Target, avidin from Mesorhizobium: MFSWKGTWRNQYGSVVIIDDDSEGLIRGVFKTALPDSSFSGMEVPLHGAAHGDVIGFTSAASGKTGPAAVSYTGIFRDGKIEMLWHTVAGLALSAEAEGEPAKLTTVGTWRAFGTSLDTFERVD

Starting nanobody (VHH): QLQLVESGGGLVQAGGSMRLSCAASRNSDFAYMGWHRQAPGKQRELVAKINVLSADYADSVKGRFTISRDNTKNTVYLQMNSLKVEDTAVYYCAAIGAHFYIEYWGQGTQVTVSS

Computed backbone of the complex, before any changes:
């Protein structure tokens, strides 16, 4: 019987741990493996919903770049979750150049949103 | 740490073409990659950006410039056709990291369009 519960890892090593999928409700935590994430080394709560082979969830927290949110929508097929995600923040941290400090800047709508695709595979 | 490195700039006659490249120094999950430019005395402006779903362009370059990304996902290109003197600027590669908005910029490459 299929359950969303467990640990799922994407192509970069980041993990989604789903603790509860009761009544189609999703709860868990997200841990990024990306060193360039403002949440590197953190566990960020997530919540959402699932029905059949589709799932959606959101995390929001404050890290190095201030408040940010990420949302995922995905479909389970061929043993993995194919995920489309969107992010939003009002601030961005400029990546450190060699010998220069990082800079936190206000960003307008054009730069405030991002989108990409991840693939998650169960690892437990 | 992660660096974006531009290449391909230089001098070109009006009406000509040029291709810029930008490579990230390691594999990373980017919410988008793209190009901005800054002409002397002007603010840095968007030229084009690309994510996994679509590409977007500034109105001033639509139909003349094409952004593309290779399947290794860490190199982005800007093909610039029908170049005008007004396209003269330092062109900067930019990328924004997945989740929670760390923004990377290249050091820039000069494009000069002569009449």
């Amino acid at each position: 019987m299929f359950s969303w519960k467990g640990t799922w890892r994407n192509q970069y090593g980041s993990v989604v741990i789903i603790d509860d999928d009761s009544e189609g409700l999703i709860r868990g935590v997200f841990k990024t493996a990306l060193p360039d994430s403002s949440f590197s080394g953190m566990e960020v709560p997530l919540h959402g919903a699932a029905h059949g082979d589709v799932i959606g969830f959101t995390s929001a927290a404050s890290g190095k770049t201030g408040p940010a949110a990420v949302s995922y929508t995905g479909i389970f097929r061929d043993g993995k979750i194919e995920m489309l995600w969107h992010t939003v923040a009002g601030l961005a941290l400029s990546a450190e150049a060699e010998g220069e400090p990082a800079k936190l800047t206000t960003v307008g709508t054009w730069r405030a949103f991002g989108t990409s695709l991840d693939t998650f595979e169960r690892v437990d | 740490q992660l660096q974006l490195v531009e290449s391909g700039g230089g001098l070109v006659q009006a009406g000509g073409s040029m291709r810029l490249s930008c490579a990230a120094s390691r594999n990373s999950d980017f919410a988008y990659m793209g190009w901005h430019r800054q002409a002397p005395g002007k603010q840095r402006e968007l030229v084009a950006k690309i994510n996994v779903l679509s590409a977007d362009y500034a109105d001033s370059v639509k139909g003349r410039f094409t952004i593309s990304r290779d399947n290794t996902k860490n190199t982005v290109y800007l093909q610039m056709n029908s170049l005008k003197v007004e396209d003269t600027a330092v062109y900067y590669c930019a990328a924004i990291g997945a989740h929670f908005y760390i923004e990377y910029w290249g050091q820039g490459t000069q494009v000069t369009v002569s009449s």

The site combines target strands bearing W85 and F113 through D118, a helical patch at W110 and R111, and loops around Y12 and D36. Numbering is sequential along each chain, not an antibody scheme. All structures and binding outcomes here are computed, not measured.

The first design makes swaps S28Y and N51D. In CDR1, S28 grazes target Y12, while N51 in CDR2 rests on target T115. This binder should bind more avidly than the start, and it becomes the incumbent, the best design so far. Y28 reaches target L34 and D51 stays on target T115. The added hydrophobic contact may help, though neither swap is tested alone.

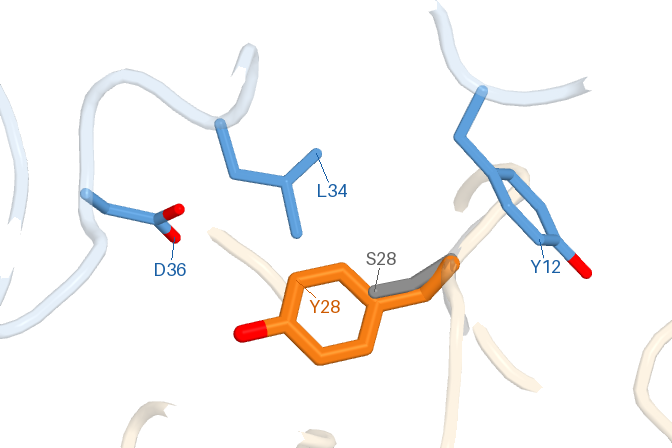
S28Y beside target Y12, L34 and D36, with the old side chain gray, the new one orange and target residues blue. In every panel, a dashed line is a polar contact in that particular model; only those that persist from model to model count as bonds in the text.

Next come D29L and A31N in CDR1. D29 lies against target Y12, near the like-charged target D118, and A31 pairs backbones with target T115. In a word, the prediction is worse, and by a wide margin. No reliable pose emerges. Leucine may suit the acidic neighbor poorly, or asparagine may crowd the backbone pairing.

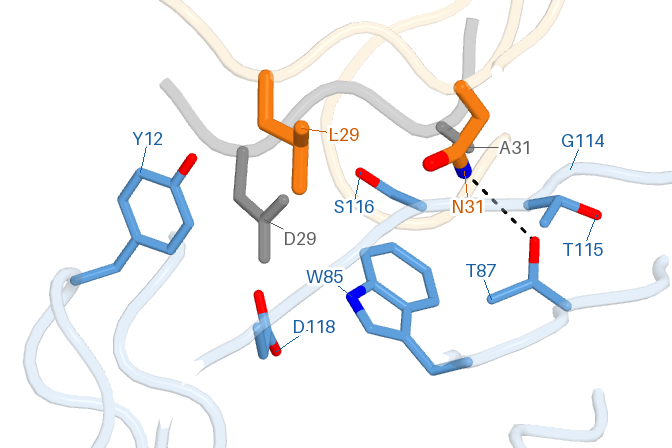
D29L and A31N near target Y12, T115 and D118.

F30Y, D51K and V52T change three residues around target T115: binder F30 brushes it, D51 leans on it, and V52 extends along it to target L117. Predicted binding is far worse than the incumbent's. The placement is uncertain, so the charge reversal at 51 is only a suspect.

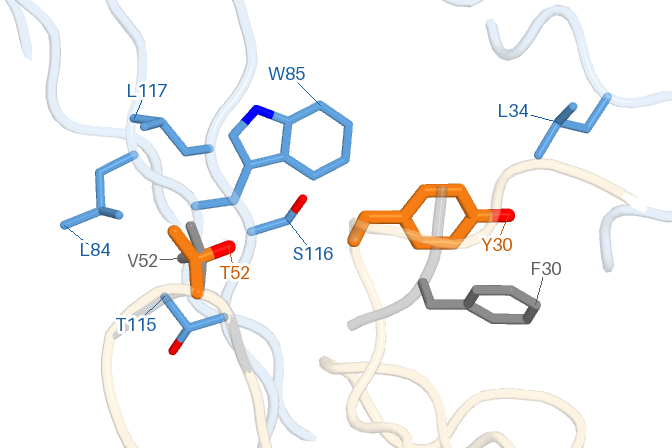
V52T and F30Y, laid onto the incumbent's pose, by target T115, S116 and L117.

Y32T joins the CDR3 swaps F100R and E103D. Y32 hydrogen-bonds to the backbone of target R111, E103 forms a salt bridge with that arginine, and F100's backbone bonds to target T65. As for this trio, the model has it binding more loosely. The pose is unresolved, but shorter side chains at 32 and 103 may struggle to reach the arginine.

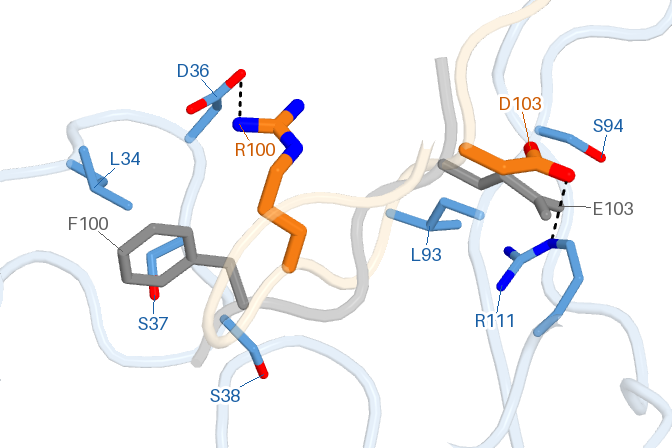
F100R and E103D with target S38, S94 and R111.

N27S, D51R and Y57L replace a faint touch on target Y12, a firmer contact with target T115 and a faint touch on target W110, respectively. Swapped into the incumbent, they are expected to impair binding severely. There is no dependable pose, though a second loss involving a basic residue at 51 suggests that positive charge fits poorly there.

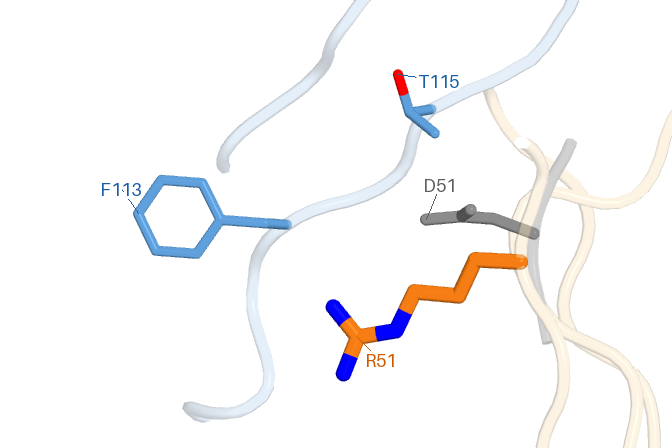
D51R next to target F113 and T115.

Another design combines Y32F, F100M and I102T. Y32 bonds to target R111, F100 to target T65, and I102 sits against target D36 and L93. This binder should bind less avidly than the incumbent. Its geometry is unsettled, but losing the tyrosine hydroxyl or hydrophobic bulk in CDR3 could be responsible.

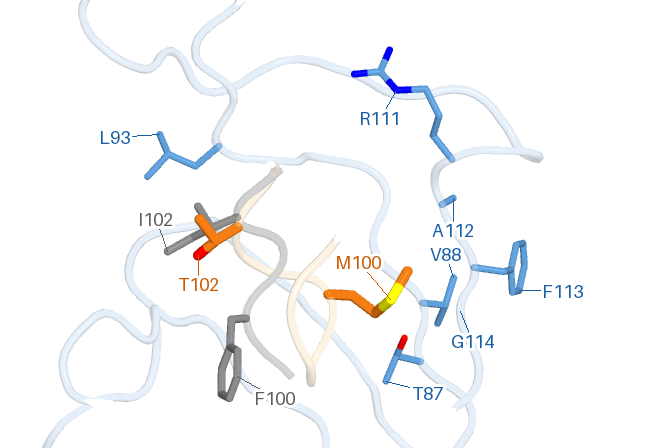
F100M and I102T, overlaid on the incumbent's pose, near target T87, L93 and R111.

Y32N, D51G and D56N alter side chains resting on target R111, T115 and W110, respectively. The short verdict from the prediction is much worse. The model cannot place this binder with confidence. Trimming both 32 and 51 plausibly removes support from the helix and adjoining strand.

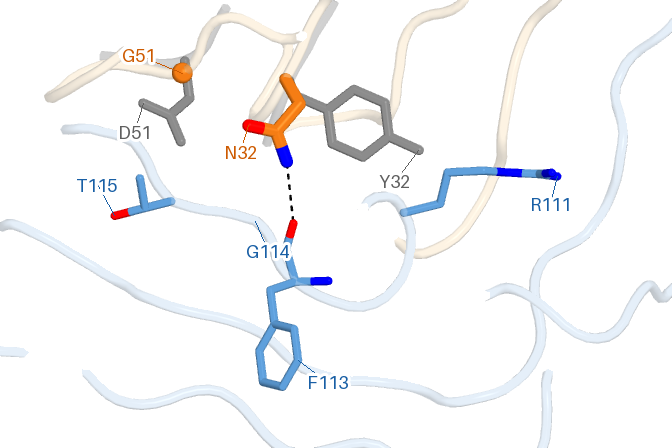
Y32N and D51G by target R111, F113 and T115.

D29N and A31S arrive with Y101G. D29 sits near the negative charge of target D118, A31 lies on target G114, and Y101 touches target T65 while pairing backbones with target L93. Computed binding is far better than the incumbent's, and all three swaps carry forward.

N29 now hydrogen-bonds to target S116, D118 and the L117 backbone, and both N29 and S31 meet target W85. G101 makes little contact, but A98 gains a backbone bond with target S38. The amide probably replaces charge repulsion with hydrogen bonding, which the earlier leucine could not offer, while glycine may let CDR3 resettle. The credit cannot be divided among the swaps.

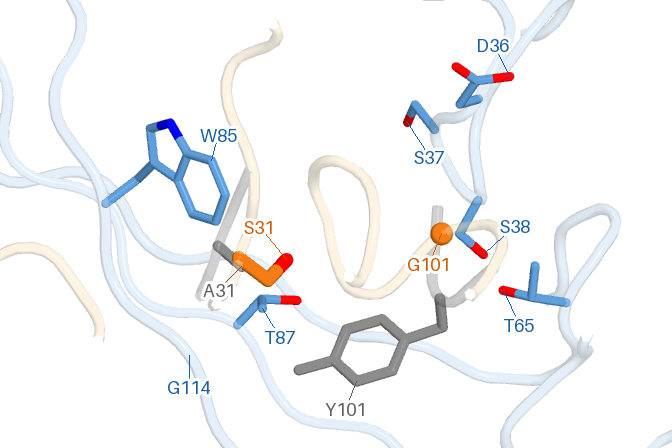
Y101G and A31S with target S38, T65 and W85.

G97K and F100I both fall in CDR3. G97 skims target D36, while F100 now nestles among target T87, A89, A92, R111 and A112. For this pair, the forecast is much looser binding. K97 forms a salt bridge with target D36, but I100 moves toward target S38, A68 and V70, and Y32 loses its bond to target R111. The new charge pair apparently cannot offset the disturbed packing.

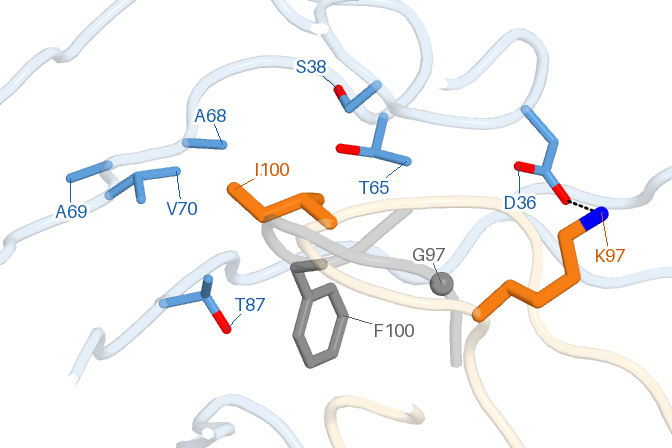
F100I and G97K among target D36, S38, V70 and T87.

In the design with N27Y, Y57F and I102V, the first two positions scarcely contact the target, whereas I102 lies against target D36, K64 and A95. Put into the incumbent, these swaps impair predicted binding. Y27 settles on target Y12, but V102 loses target K64 and A95, and H99 leaves target W85. Looser CDR3 packing may outweigh the gain.

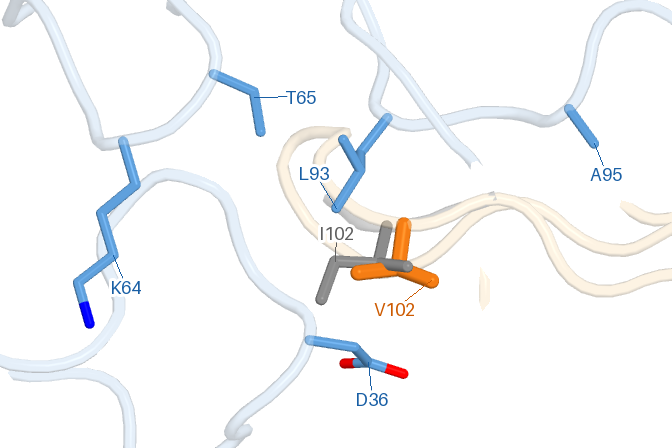
I102V near target D36, K64 and A95.

A98G is then paired with I102V. A98 rests on target W85 and pairs backbones with target S38, as I102 does with target D36. This binder should bind far less avidly than the incumbent. G98 retains only glancing contacts, while V102 keeps its backbone bond. A lost methyl group and a floppier loop are plausible causes, although valine may contribute.

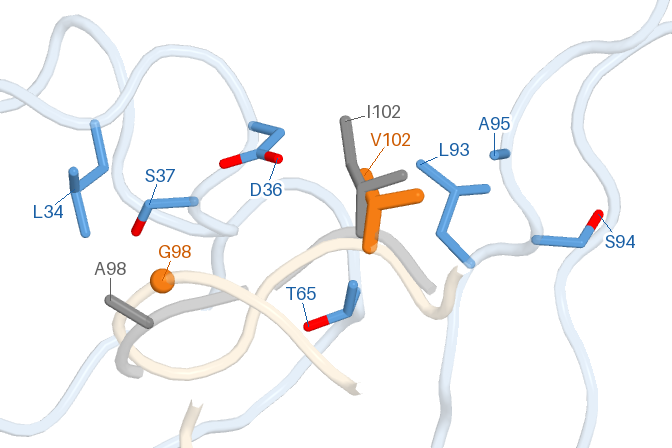
I102V and A98G beside target L34, D36 and A95.

F30N, K49V and D51Y follow. Binder F30 is peripheral, but K49 bonds to the target backbone at W110 and F113, and D51 does so at T115. Summed up briefly, the modelled result is far worse. No trustworthy pose results. Valine cannot make lysine's side-chain hydrogen bonds, and tyrosine may be too bulky at 51.

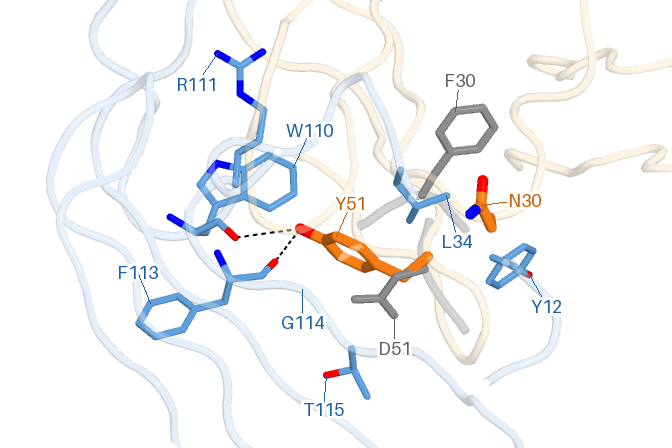
F30N and D51Y with target Y12, F113 and T115.

D56I and Y57L change neighbors in CDR2, where D56 leans on target W110 and Y57 only brushes it. Predicted binding is on par with that of the incumbent, which stays. I56 and L57 make much the same contacts, suggesting that this edge tolerates different chemistry.

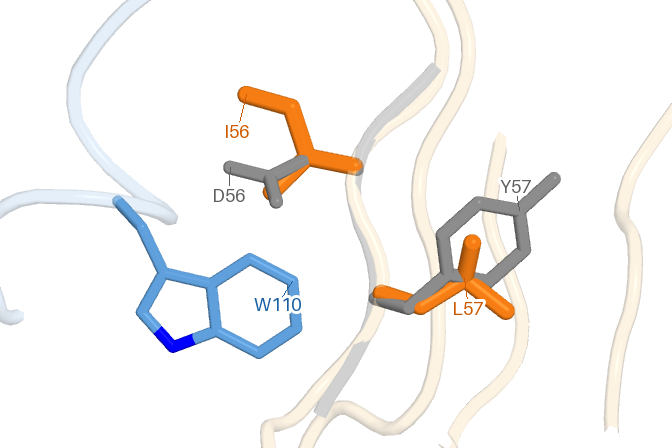
D56I and Y57L beside target W110.

N27V, Y28S and A58L come together. N27 grazes target Y12, Y28 lies on target D36, and A58 touches target W110. Regarding this set, the model expects tighter binding, and it becomes the incumbent. The restored S28 hydrogen-bonds to target D36, while V27 and L58 make little or no contact. Serine may suit the aspartate in this setting, but tyrosine was also part of an earlier gain, and neither is tested alone.

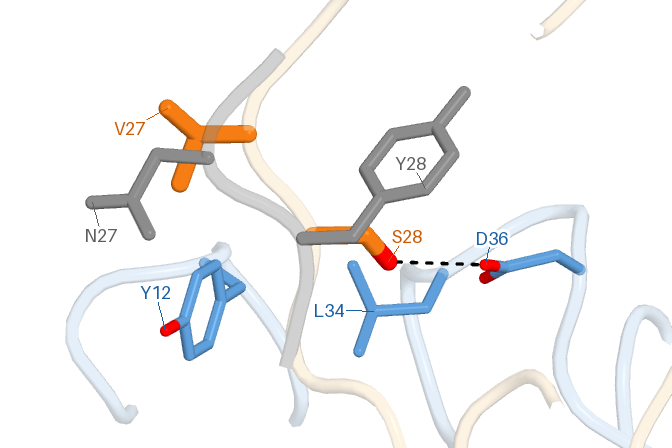
Y28S and N27V near target Y12, L34 and D36.

S28F and I102Y put rings at two positions that hydrogen-bond to target D36. Introduced into the incumbent, they sharply weaken computed binding. F28 touches the aspartate without bonding to it, while Y102 keeps its backbone bond but trades target K64 and A95 for target L93 and A102. N29 and S31 also lose contacts, so the extra bulk may displace CDR1.

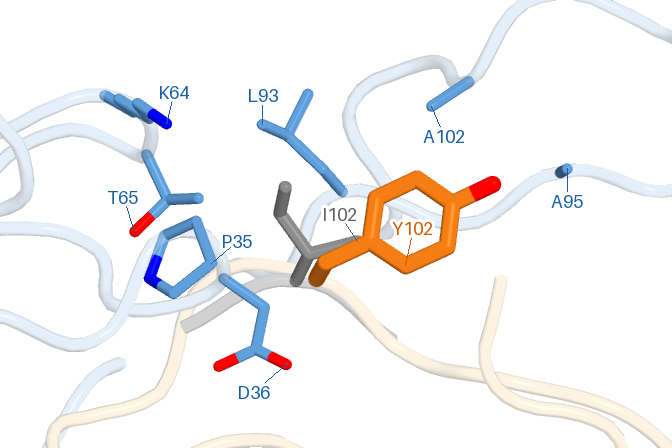
I102Y among target D36, K64, L93 and A102.

Y32F and D51A accompany I102V. Y32 and D51 bond to the target backbone at R111 and T115, and I102 spans target D36, K64 and A95. The resulting binder should bind much less avidly than the incumbent. F32 and A51 still touch their partners but lose the hydrogen bonds, and V102 holds only target D36. Together, these small deletions seem to remove both polar anchoring and packing.

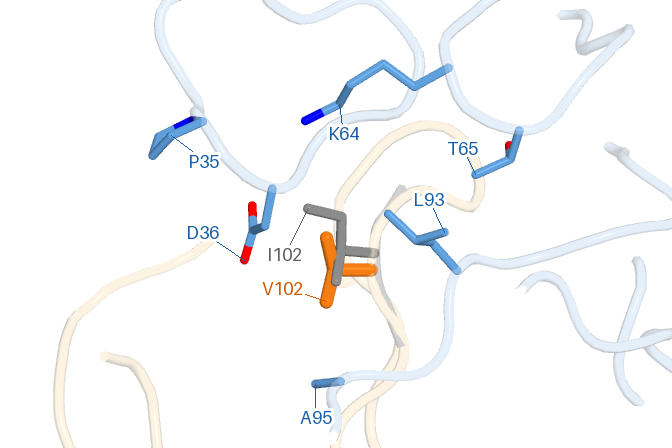
I102V with target D36, K64 and A95.

F30H and G97R replace residues that only skim the target, both near its D36. In brief, the prediction is far worse. H30 bonds to target S116 and L117, and R97 forms salt bridges with target D36 and E98. However, the pose shifts, and S28 and N29 lose their bonds to target D36 and S116. The new contacts appear to come at the expense of the established fit.

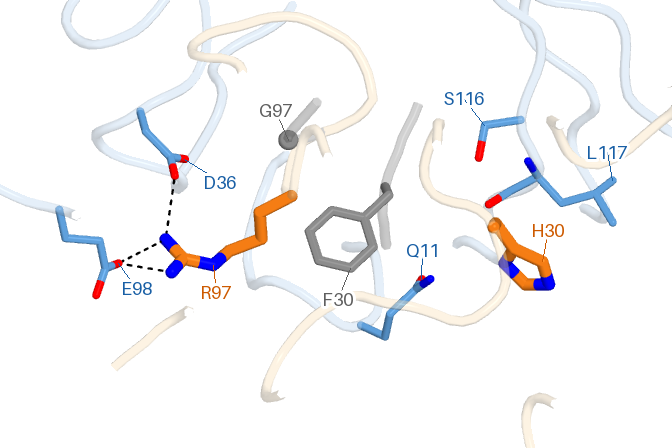
F30H and G97R near target D36, E98 and L117, with the incumbent laid onto the new pose.

N29M, S31H and F100W enlarge three interface residues. N29 bonds along target S116 to D118, S31 meets target W85, and F100 fills the patch around target T87 and A112. Expected binding is far worse than the incumbent's. Without a credible pose, contacts cannot explain this, though crowding and loss of the amide are reasonable guesses.

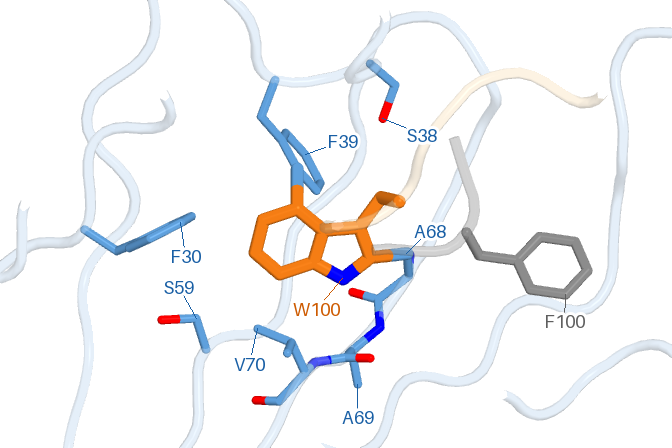
F100W beside target F30, F39 and V70.

The best design overall carries N27V, D29N, A31S, N51D, A58L and Y101G, with position 28 back at serine. It has a confidently modelled interface and is predicted to bind far better than the start.

Final sequence: QLQLVESGGGLVQAGGSMRLSCAASRVSNFSYMGWHRQAPGKQRELVAKIDVLSADYLDSVKGRFTISRDNTKNTVYLQMNSLKVEDTAVYYCAAIGAHFGIEYWGQGTQVTVSS

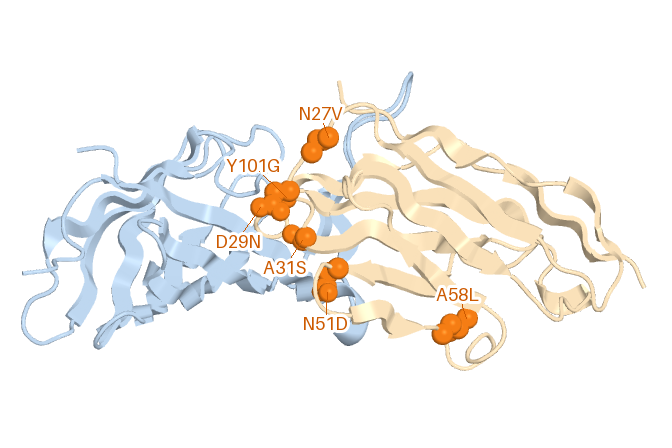
The final complex, with the target pale blue, the binder pale orange and side chains that differ from the start as orange spheres.

Against this target, the predictions favor compact polar side chains along the strand from T115 to D118: a neutral amide at binder position 29, serine at 31 and aspartate at 51. Binder Y32 and K49 supply hydrogen bonds to the backbone in and beside the target helix, and E103 pairs with target R111. In CDR3, the favored arrangement has A98 and H99 against target W85, phenylalanine at 100 on the alanine-rich patch, glycine at 101, and isoleucine at 102 beside target D36, which binder S28 also engages. Positions 56 and 57 look tolerant.

Because the swaps come in groups, these preferences are inferences. The predictions disfavor basic or bulky residues at 51, larger ones at 31, loss of the hydroxyl at 32, replacement of F100 or I102, and salt bridges from 97 that cost existing contacts.